Student: The target is ribosome maturation factor RimP from a Bacteroidales bacterium.

Target sequence: MKEKLLKIASEAPLKKKFEIIEITESKGNGYTIYIESLEGILIDDCAAMSKYIFEQLPEDTNIELTVSSAGIDKPLRAPIQFQKNIGRKIEVKTTDGKKHIGTLTNYNKESLTLQIEGKNKTTKELVLEQNIIKQVKVKLF

Starting minibinder: GELRIDLEDLRDWPHIVTLRRDEDGVLPSFEMVDPEGRRSEVRDMRIDLSSDVFTGEAIASAPDSGERRRARVTLDLDESTLILRWLDGAPLSQ

Modelled complex:
Amino acid sequence: MKEKLLKIASEAPLKKKFEIIEITESKGNGYTIYIESLEGILIDDCAAMSKYIFEQLPEDTNIELTVSSAGIDKPLRAPIQFQKNIGRKIEVKTTDGKKHIGTLTNYNKESLTLQIEGKNKTTKELVLEQNIIKQVKVKLF
Amino acid sequence: GELRIDLEDLRDWPHIVTLRRDEDGVLPSFEMVDPEGRRSEVRDMRIDLSSDVFTGEAIASAPDSGERRRARVTLDLDESTLILRWLDGAPLSQ
Repeated sequence: MKEKLLKIASEAPLKKKFEIIEITESKGNGYTIYIESLEGILIDDCAAMSKYIFEQLPEDTNIELTVSSAGIDKPLRAPIQFQKNIGRKIEVKTTDGKKHIGTLTNYNKESLTLQIEGKNKTTKELVLEQNIIKQVKVKLF
Repeated sequence: GELRIDLEDLRDWPHIVTLRRDEDGVLPSFEMVDPEGRRSEVRDMRIDLSSDVFTGEAIASAPDSGERRRARVTLDLDESTLILRWLDGAPLSQ
């Protein structure tokens, strides 16, 4: 079922470009599909996706389907989520337990780059390798 | 009266839609969670597969007073607009 949902969801004719971040499975034939877009995912996008999926499934299909955006208060995981947040203030927790706060200026498979404000209005770049990164979140006001 | 919400103003918050099928058909529910963790649940929704409009009822907070009141909710899937039309009745406490 999970693979079938992935195929159907990937073909959904949403009005914005999107990516499927994750499909999780729960007891009782429950499935949650997390989607993301550079334009942002809103509840009408989630509704359109869920409607499309149910239209493609047989009428006797007995599942509970949840389609969700991740929300800005959740950790960033997929490349599109990092790309969406270039220019925003983020918090990076590294494997050594340290936290780094700065503006995300670049992201790729090997590393991410923060612009950190120093004293006296100076700035510096911090490049953090992906292998030492434990968690990344957007820093809200 | 009615309240029109541009969903772009809520883009940073989680948006969640759940559908399930039972003997009465497809039963949608959806919720949005604001920064204070308040939920707006919509029930008695109808899905018309030939229409891009979900409708239902929710208990929502009026923007000026914070009074919780019943509202008819309309979600237009093409317009990214949530419309709440307040229903008559006493405000709920909270």

Tutor: All structures and binding effects here are computed predictions, not experimental measurements.

Student: Binder loop residue Asp78 grazes target Lys15. Is the D78N mutant predicted to be a stronger binder than the starting design?

Tutor: Yes, stronger, so it becomes the running best. Asn78 still only grazes Lys15, while binder Leu77 gains contact with target Ala47. The loop may settle better, though the contacts give no clear reason.

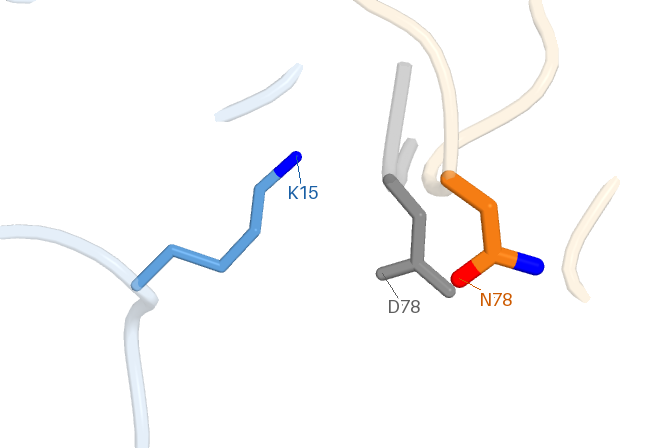
D78N beside target Lys15, with the old side chain gray, the new one orange and target residues blue. The close-ups each come from a single predicted structure, whose polar contacts are dashed; the text follows the consensus of the predictions, so the two can differ.

Student: Binder His15 lies against target Leu42 and Ile43 and hydrogen-bonds to Ile43 and Ser69. The binder's Phe54 rests on target Ala47 and Lys51. Tighter or looser binding after H15F/F54L?

Tutor: Far looser in the prediction, with no reliable pose. Phenylalanine cannot make histidine's side-chain hydrogen bond to the Ile43 backbone, and leucine offers less surface than the ring it replaces. Either could matter.

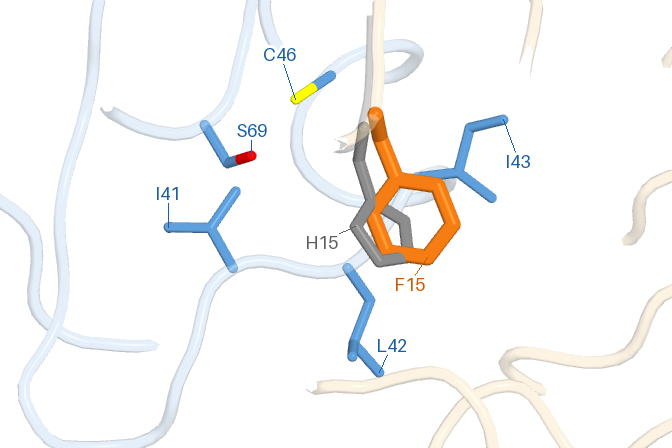
H15F with target Leu42, Ile43 and Ser69.

Student: Binder Asp12 contacts target Ile72 and forms a salt bridge with Arg88, while binder Arg20 leans on target Glu64. Does D12M/R20Y bind more tightly than the running best?

Tutor: No, less tightly, as modelled. Its placement is uncertain, but methionine cannot pair with Arg88's charge, a plausible cost that cannot be separated from R20Y.

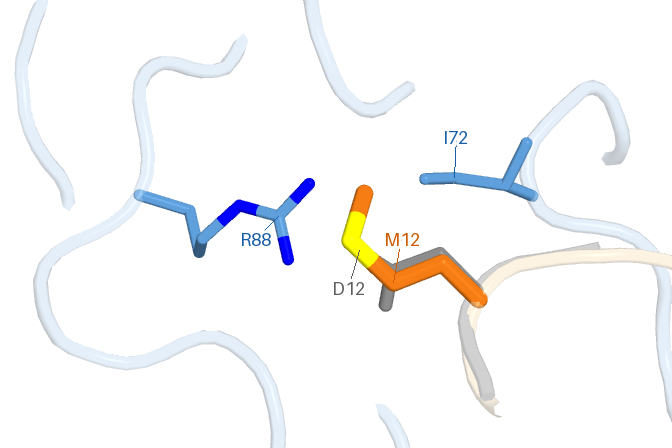
D12M with target Ile72 and Arg88.

Student: L7Q/D12A changes that aspartate along with binder Leu7, which covers target Leu42, Ile43 and Asp44. Is this mutant a stronger binder?

Tutor: No, it is predicted to be weaker, and no dependable complex emerges. The missing charge at position 12 is again a suspect, although glutamine may contribute.

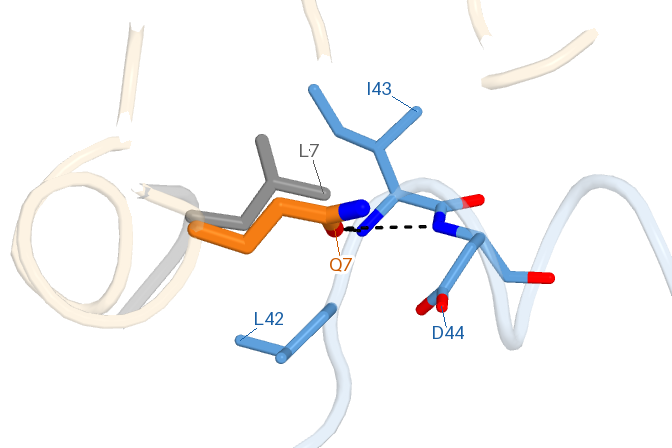
L7Q with target Leu42, Ile43 and Asp44.

Student: Binder Arg21 lies along target Phe54 and Glu59 and hydrogen-bonds to the backbone of Phe54 and Pro58. Binder Asp48 brushes target Lys51. Tighter or looser after R21Q/D48E?

Tutor: Looser, by prediction, with the new contacts unresolved. Glutamine may lack arginine's reach, but the two mutations are not separated here.

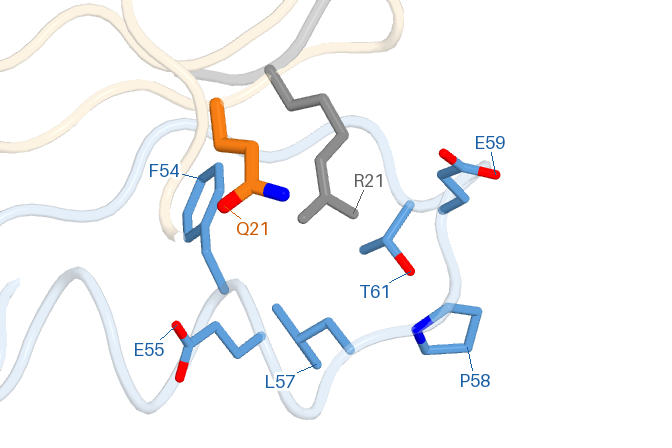
R21Q laid onto the earlier pose, with target Phe54, Pro58 and Glu59.

Student: H15Y/S51D replaces the binder histidine bonded to target Ile43, plus binder Ser51, which skims target Lys51. Does it bind more tightly?

Tutor: No, it is expected to bind less tightly, and its pose is unclear. Tyrosine, like phenylalanine, may fit the histidine site poorly, though S51D could share the blame.

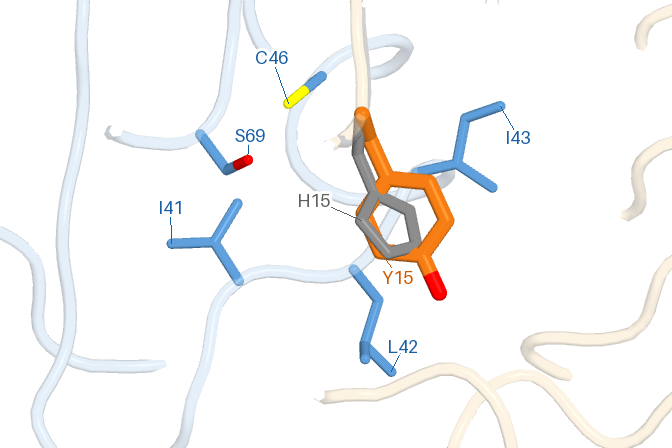
H15Y with target Leu42, Ile43 and Ser69.

Student: Binder Pro28, in a strand, and Ser50, in a loop, have no consistent target contact. Is P28F/S50G a stronger binder than the running best?

Tutor: Yes, far stronger in the model, and both mutations are kept. Phe28 lightly touches target Ala47, and Gly50 grazes target Lys51 and Glu55. Binder Leu49 now settles against those last two, although binder Asp52 loses its salt bridge to Lys51, and Leu7 and Leu77 leave target Asp44. Glycine's flexibility may help the loop fit the helix, or phenylalanine may suit the strand better than proline.

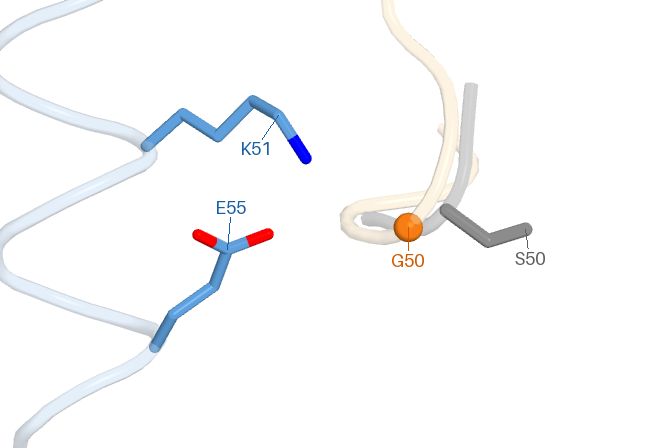
S50G with target Lys51 and Glu55.

Student: Binder Leu19 sits on target Ser50 and Phe54 and pairs its backbone with Leu65. Binder Met32 touches target Ile43. Tighter or looser after L19Y/M32F?

Tutor: Much looser, as computed. Tyr19 pairs with target Val67 instead and moves toward Ile43, Cys46 and Ala47. Phe32 has no lasting contact, and binder Val26 and Leu49 lose target Phe54. The added bulk may push the strand out of register.

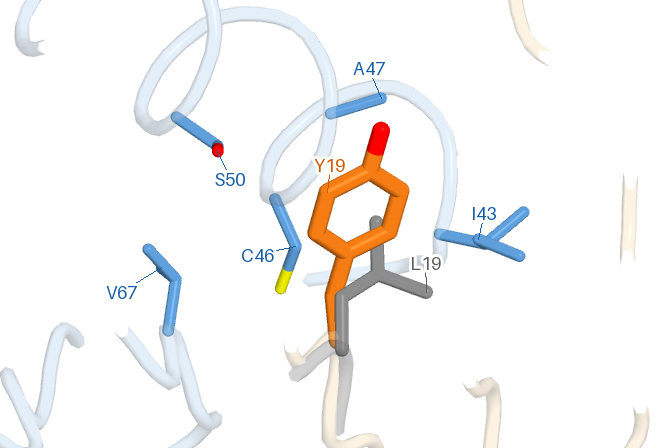
L19Y with target Ile43, Ala47 and Val67, the old binder laid onto the new pose.

Student: Binder Arg21 rests on target Phe54 and Glu59, and binder Asp52 now only brushes target Lys51. Does R21L/D52H bind more tightly?

Tutor: No, far less tightly in the prediction, and in a different pose. Leu21 takes over Leu19's contacts with target Ser50, Phe54 and Leu65, while His52 has no stable partner. A second leucine may compete for that site.

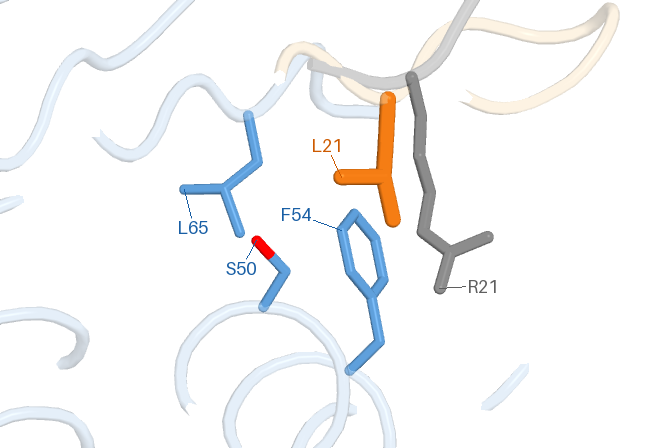
R21L with target Ser50, Phe54 and Leu65, the old binder laid onto the new pose.

Student: Arg4, in the binder's first strand, makes no regular contact with the target. Is R4V a stronger binder?

Tutor: No, it is predicted to be equivalent and is not kept. Valine also stays clear of the target, which probably explains why.

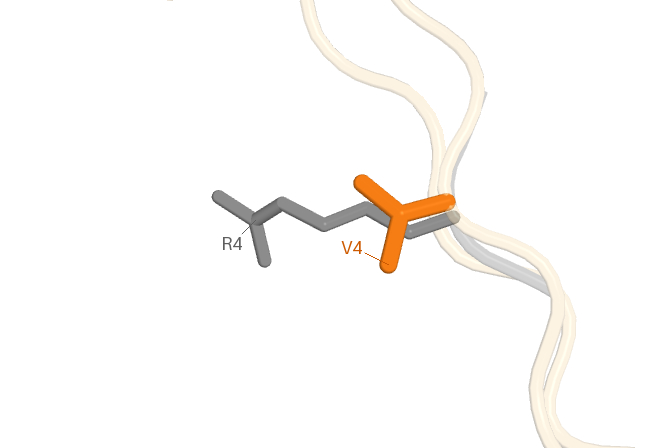
R4V, with no target residue near enough to draw.

Student: L19Y/E79L changes the binder leucine on target Ser50 and Phe54, plus binder Glu79, which skims target Lys15 and Asp44. Tighter or looser?

Tutor: Far looser, as modelled. Tyr19 keeps leucine's contacts and adds a hydrogen bond to the backbone of target Ala47, while Leu79 disengages. But binder Val26, Leu49 and Phe54 lose target Phe54, Glu55 and Ala47, respectively. The new bond seems poor compensation for disturbed packing.

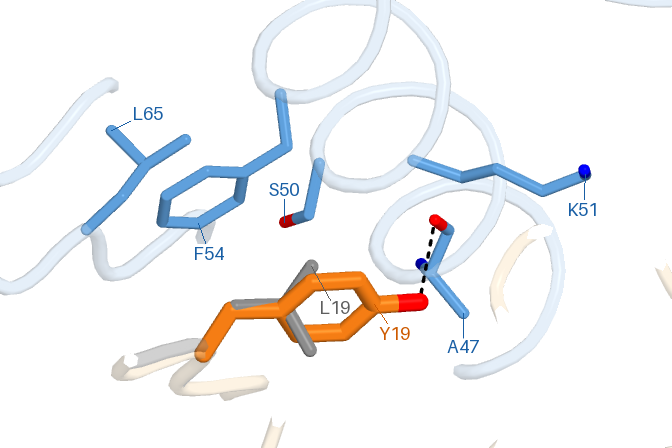
L19Y with target Ala47, Ser50, Phe54 and Leu65.

Student: Binder Arg11 hydrogen-bonds to the backbone of target Glu39. Binder Val17 nestles among target Ile43, Cys46 and Ala47 and pairs with Val67. Does R11H/V17Y bind more tightly?

Tutor: No, predicted binding is much weaker, and the pose changes. Tyr17 pairs with target Ser69 instead, and His11 merely grazes target Arg88. Tyrosine is probably too large for valine's niche, though losing the Glu39 bond may also count.

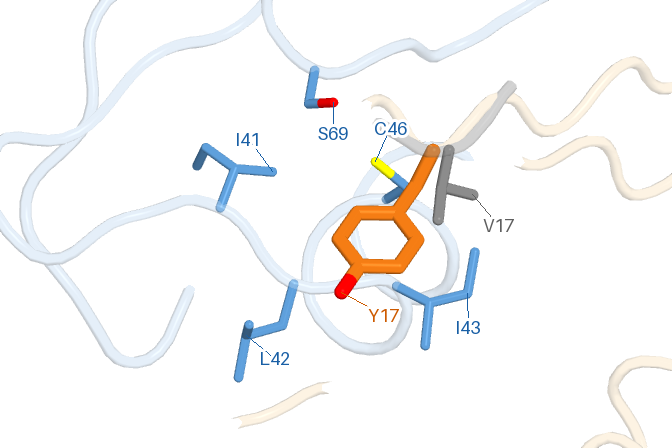
V17Y with target Ile41, Leu42, Ile43 and Ser69, the old binder laid onto the new pose.

Student: R21N changes only the binder arginine on target Phe54 and Glu59. Is this mutant a stronger binder?

Tutor: No, far weaker by prediction. Asn21 keeps Phe54 but misses Glu59. With no second mutation involved, this suggests that arginine's length or charge matters, consistent with the glutamine and leucine mutants.

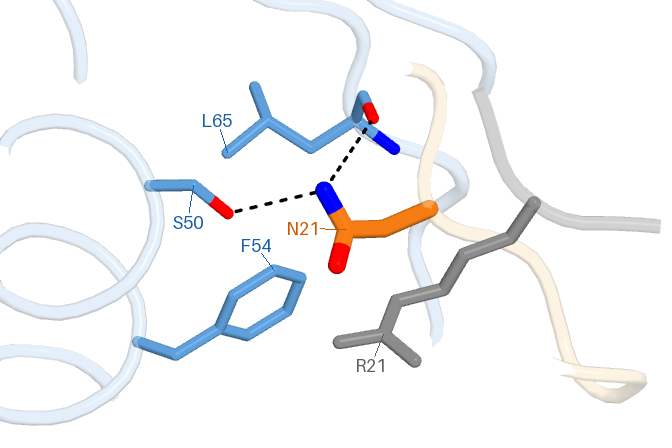
R21N with target Ser50, Phe54 and Leu65, the old binder laid onto the new pose.

Student: Binder Pro14, in the pairing strand, touches target Gly71, while binder Arg4 lies outside the interface. Tighter or looser after R4V/P14E?

Tutor: Tighter in the model, making this the running best. Val4 stays uninvolved, Glu14 still touches Gly71, and binder Leu7 regains target Asp44. Since R4V alone is neutral, P14E probably supplies the gain. Removing proline may relax the strand, though the contacts do not establish that.

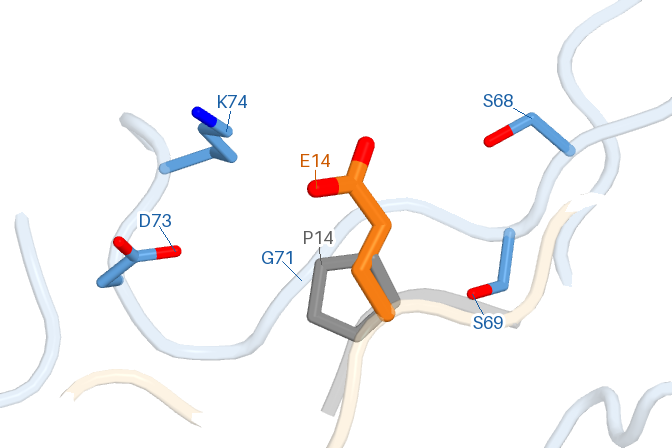
P14E with target Gly71, Asp73 and Lys74.

Student: Binder Glu8 leans on target Leu42, and the backbone of binder Asn78 now hydrogen-bonds to target Lys15. Does E8M/N78Y bind more tightly?

Tutor: No, about as tightly, as computed, so it is set aside. Both contacts survive, perhaps because neither needs a particular side chain. Extra hydrogen bonds from binder Ser80 to target Lys15 and Asp44 bring no evident benefit.

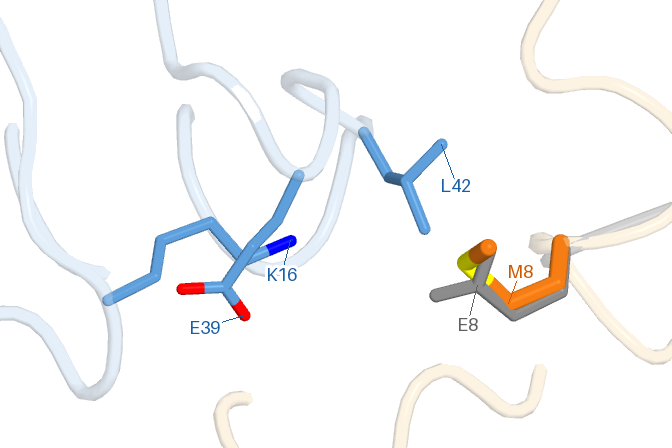
E8M with target Lys16, Glu39 and Leu42.

Student: E8N/D12E alters binder Glu8, on target Leu42, and binder Asp12, on target Ile72 and Arg88. Is it a stronger binder?

Tutor: No, equivalent in the prediction, and the running best stands. Asn8 hardly reaches Leu42, and Glu12 loses Ile72 but keeps the salt bridge. Beside the methionine and alanine mutants, this suggests that charge is what counts at position 12.

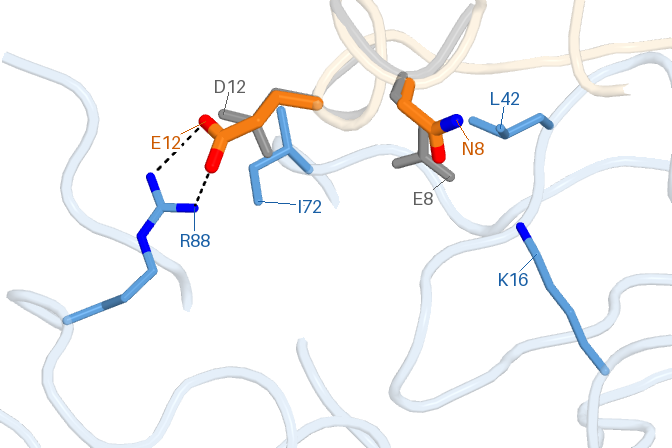
D12E and E8N with target Leu42, Ile72 and Arg88.

Student: Binder Leu7 covers target Leu42, Ile43 and Asp44, while binder Asp52 grazes target Lys51. Tighter or looser after L7E/D52N?

Tutor: Neither, really, as modelled, so it is not kept. Glu7 retains only Leu42, and Asn52 still grazes Lys51. Binder Leu75 loses target Ile43 as binder Leu77 regains target Asp44. Such shifts may offset one another, and leucine appears dispensable at position 7.

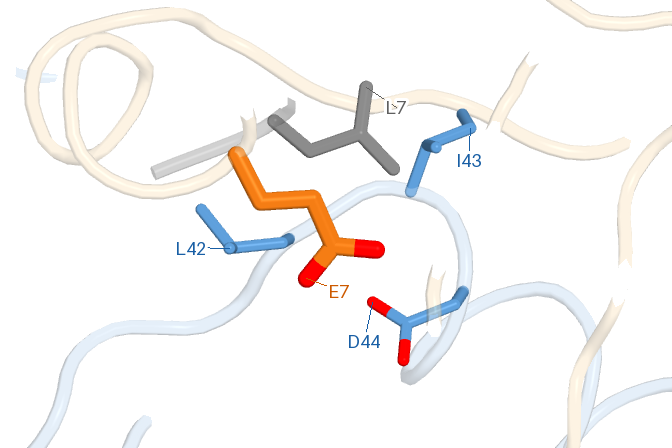
L7E with target Leu42, Ile43 and Asp44.

Student: L7I/L19Y changes that same Leu7, along with binder Leu19 on target Ser50, Phe54 and Leu65. Does it bind more tightly?

Tutor: No, less tightly, by prediction. Ile7 keeps only target Leu42. Tyr19 holds its contacts, but binder Arg21, Val26 and Leu49 lose target Glu59, Phe54 and Glu55, respectively. Every L19Y mutant loses that Val26 contact, so tyrosine probably crowds its neighbours, although it never appears alone.

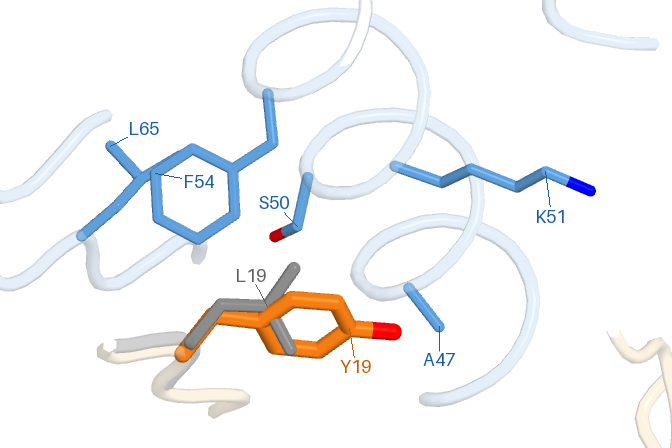
L19Y with target Ser50, Phe54 and Leu65.

Student: Which design is best overall?

Tutor: The one carrying R4V/P14E/P28F/S50G/D78N. It is predicted to bind far better than the start, with a confidently modelled interface.

Final sequence: GELVIDLEDLRDWEHIVTLRRDEDGVLFSFEMVDPEGRRSEVRDMRIDLGSDVFTGEAIASAPDSGERRRARVTLDLNESTLILRWLDGAPLSQ

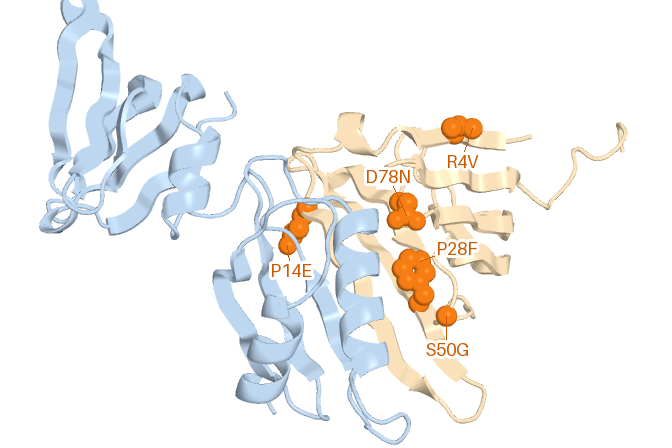
The final complex, with the target pale blue, the binder pale orange and side chains that differ from the start as orange spheres.

Student: What does this target want from a binder?

Tutor: The predictions favor a strand whose positions 15, 17 and 19 pair with target Ser69, Val67 and Leu65. Its side chains meet the target's helix: histidine at 15 to hydrogen-bond with Ile43, compact valine at 17 and leucine at 19. A long arginine at 21 reaches target Phe54 and Glu59, and an acid at 12 pairs with target Arg88. Hydrophobic binder residues, including Val26, Met32, Leu49 and Phe54, cover more of the helix.

The predicted gains come from around that core: Glu14 replacing a strand proline, Phe28 together with Gly50, and Asn78. Binder positions 4, 7 and 8 tolerate some change. The predictions argue against shortening Arg21 and, on evidence from paired mutations, against removing the charge at 12 or putting larger aromatic rings at 15, 17 or 19.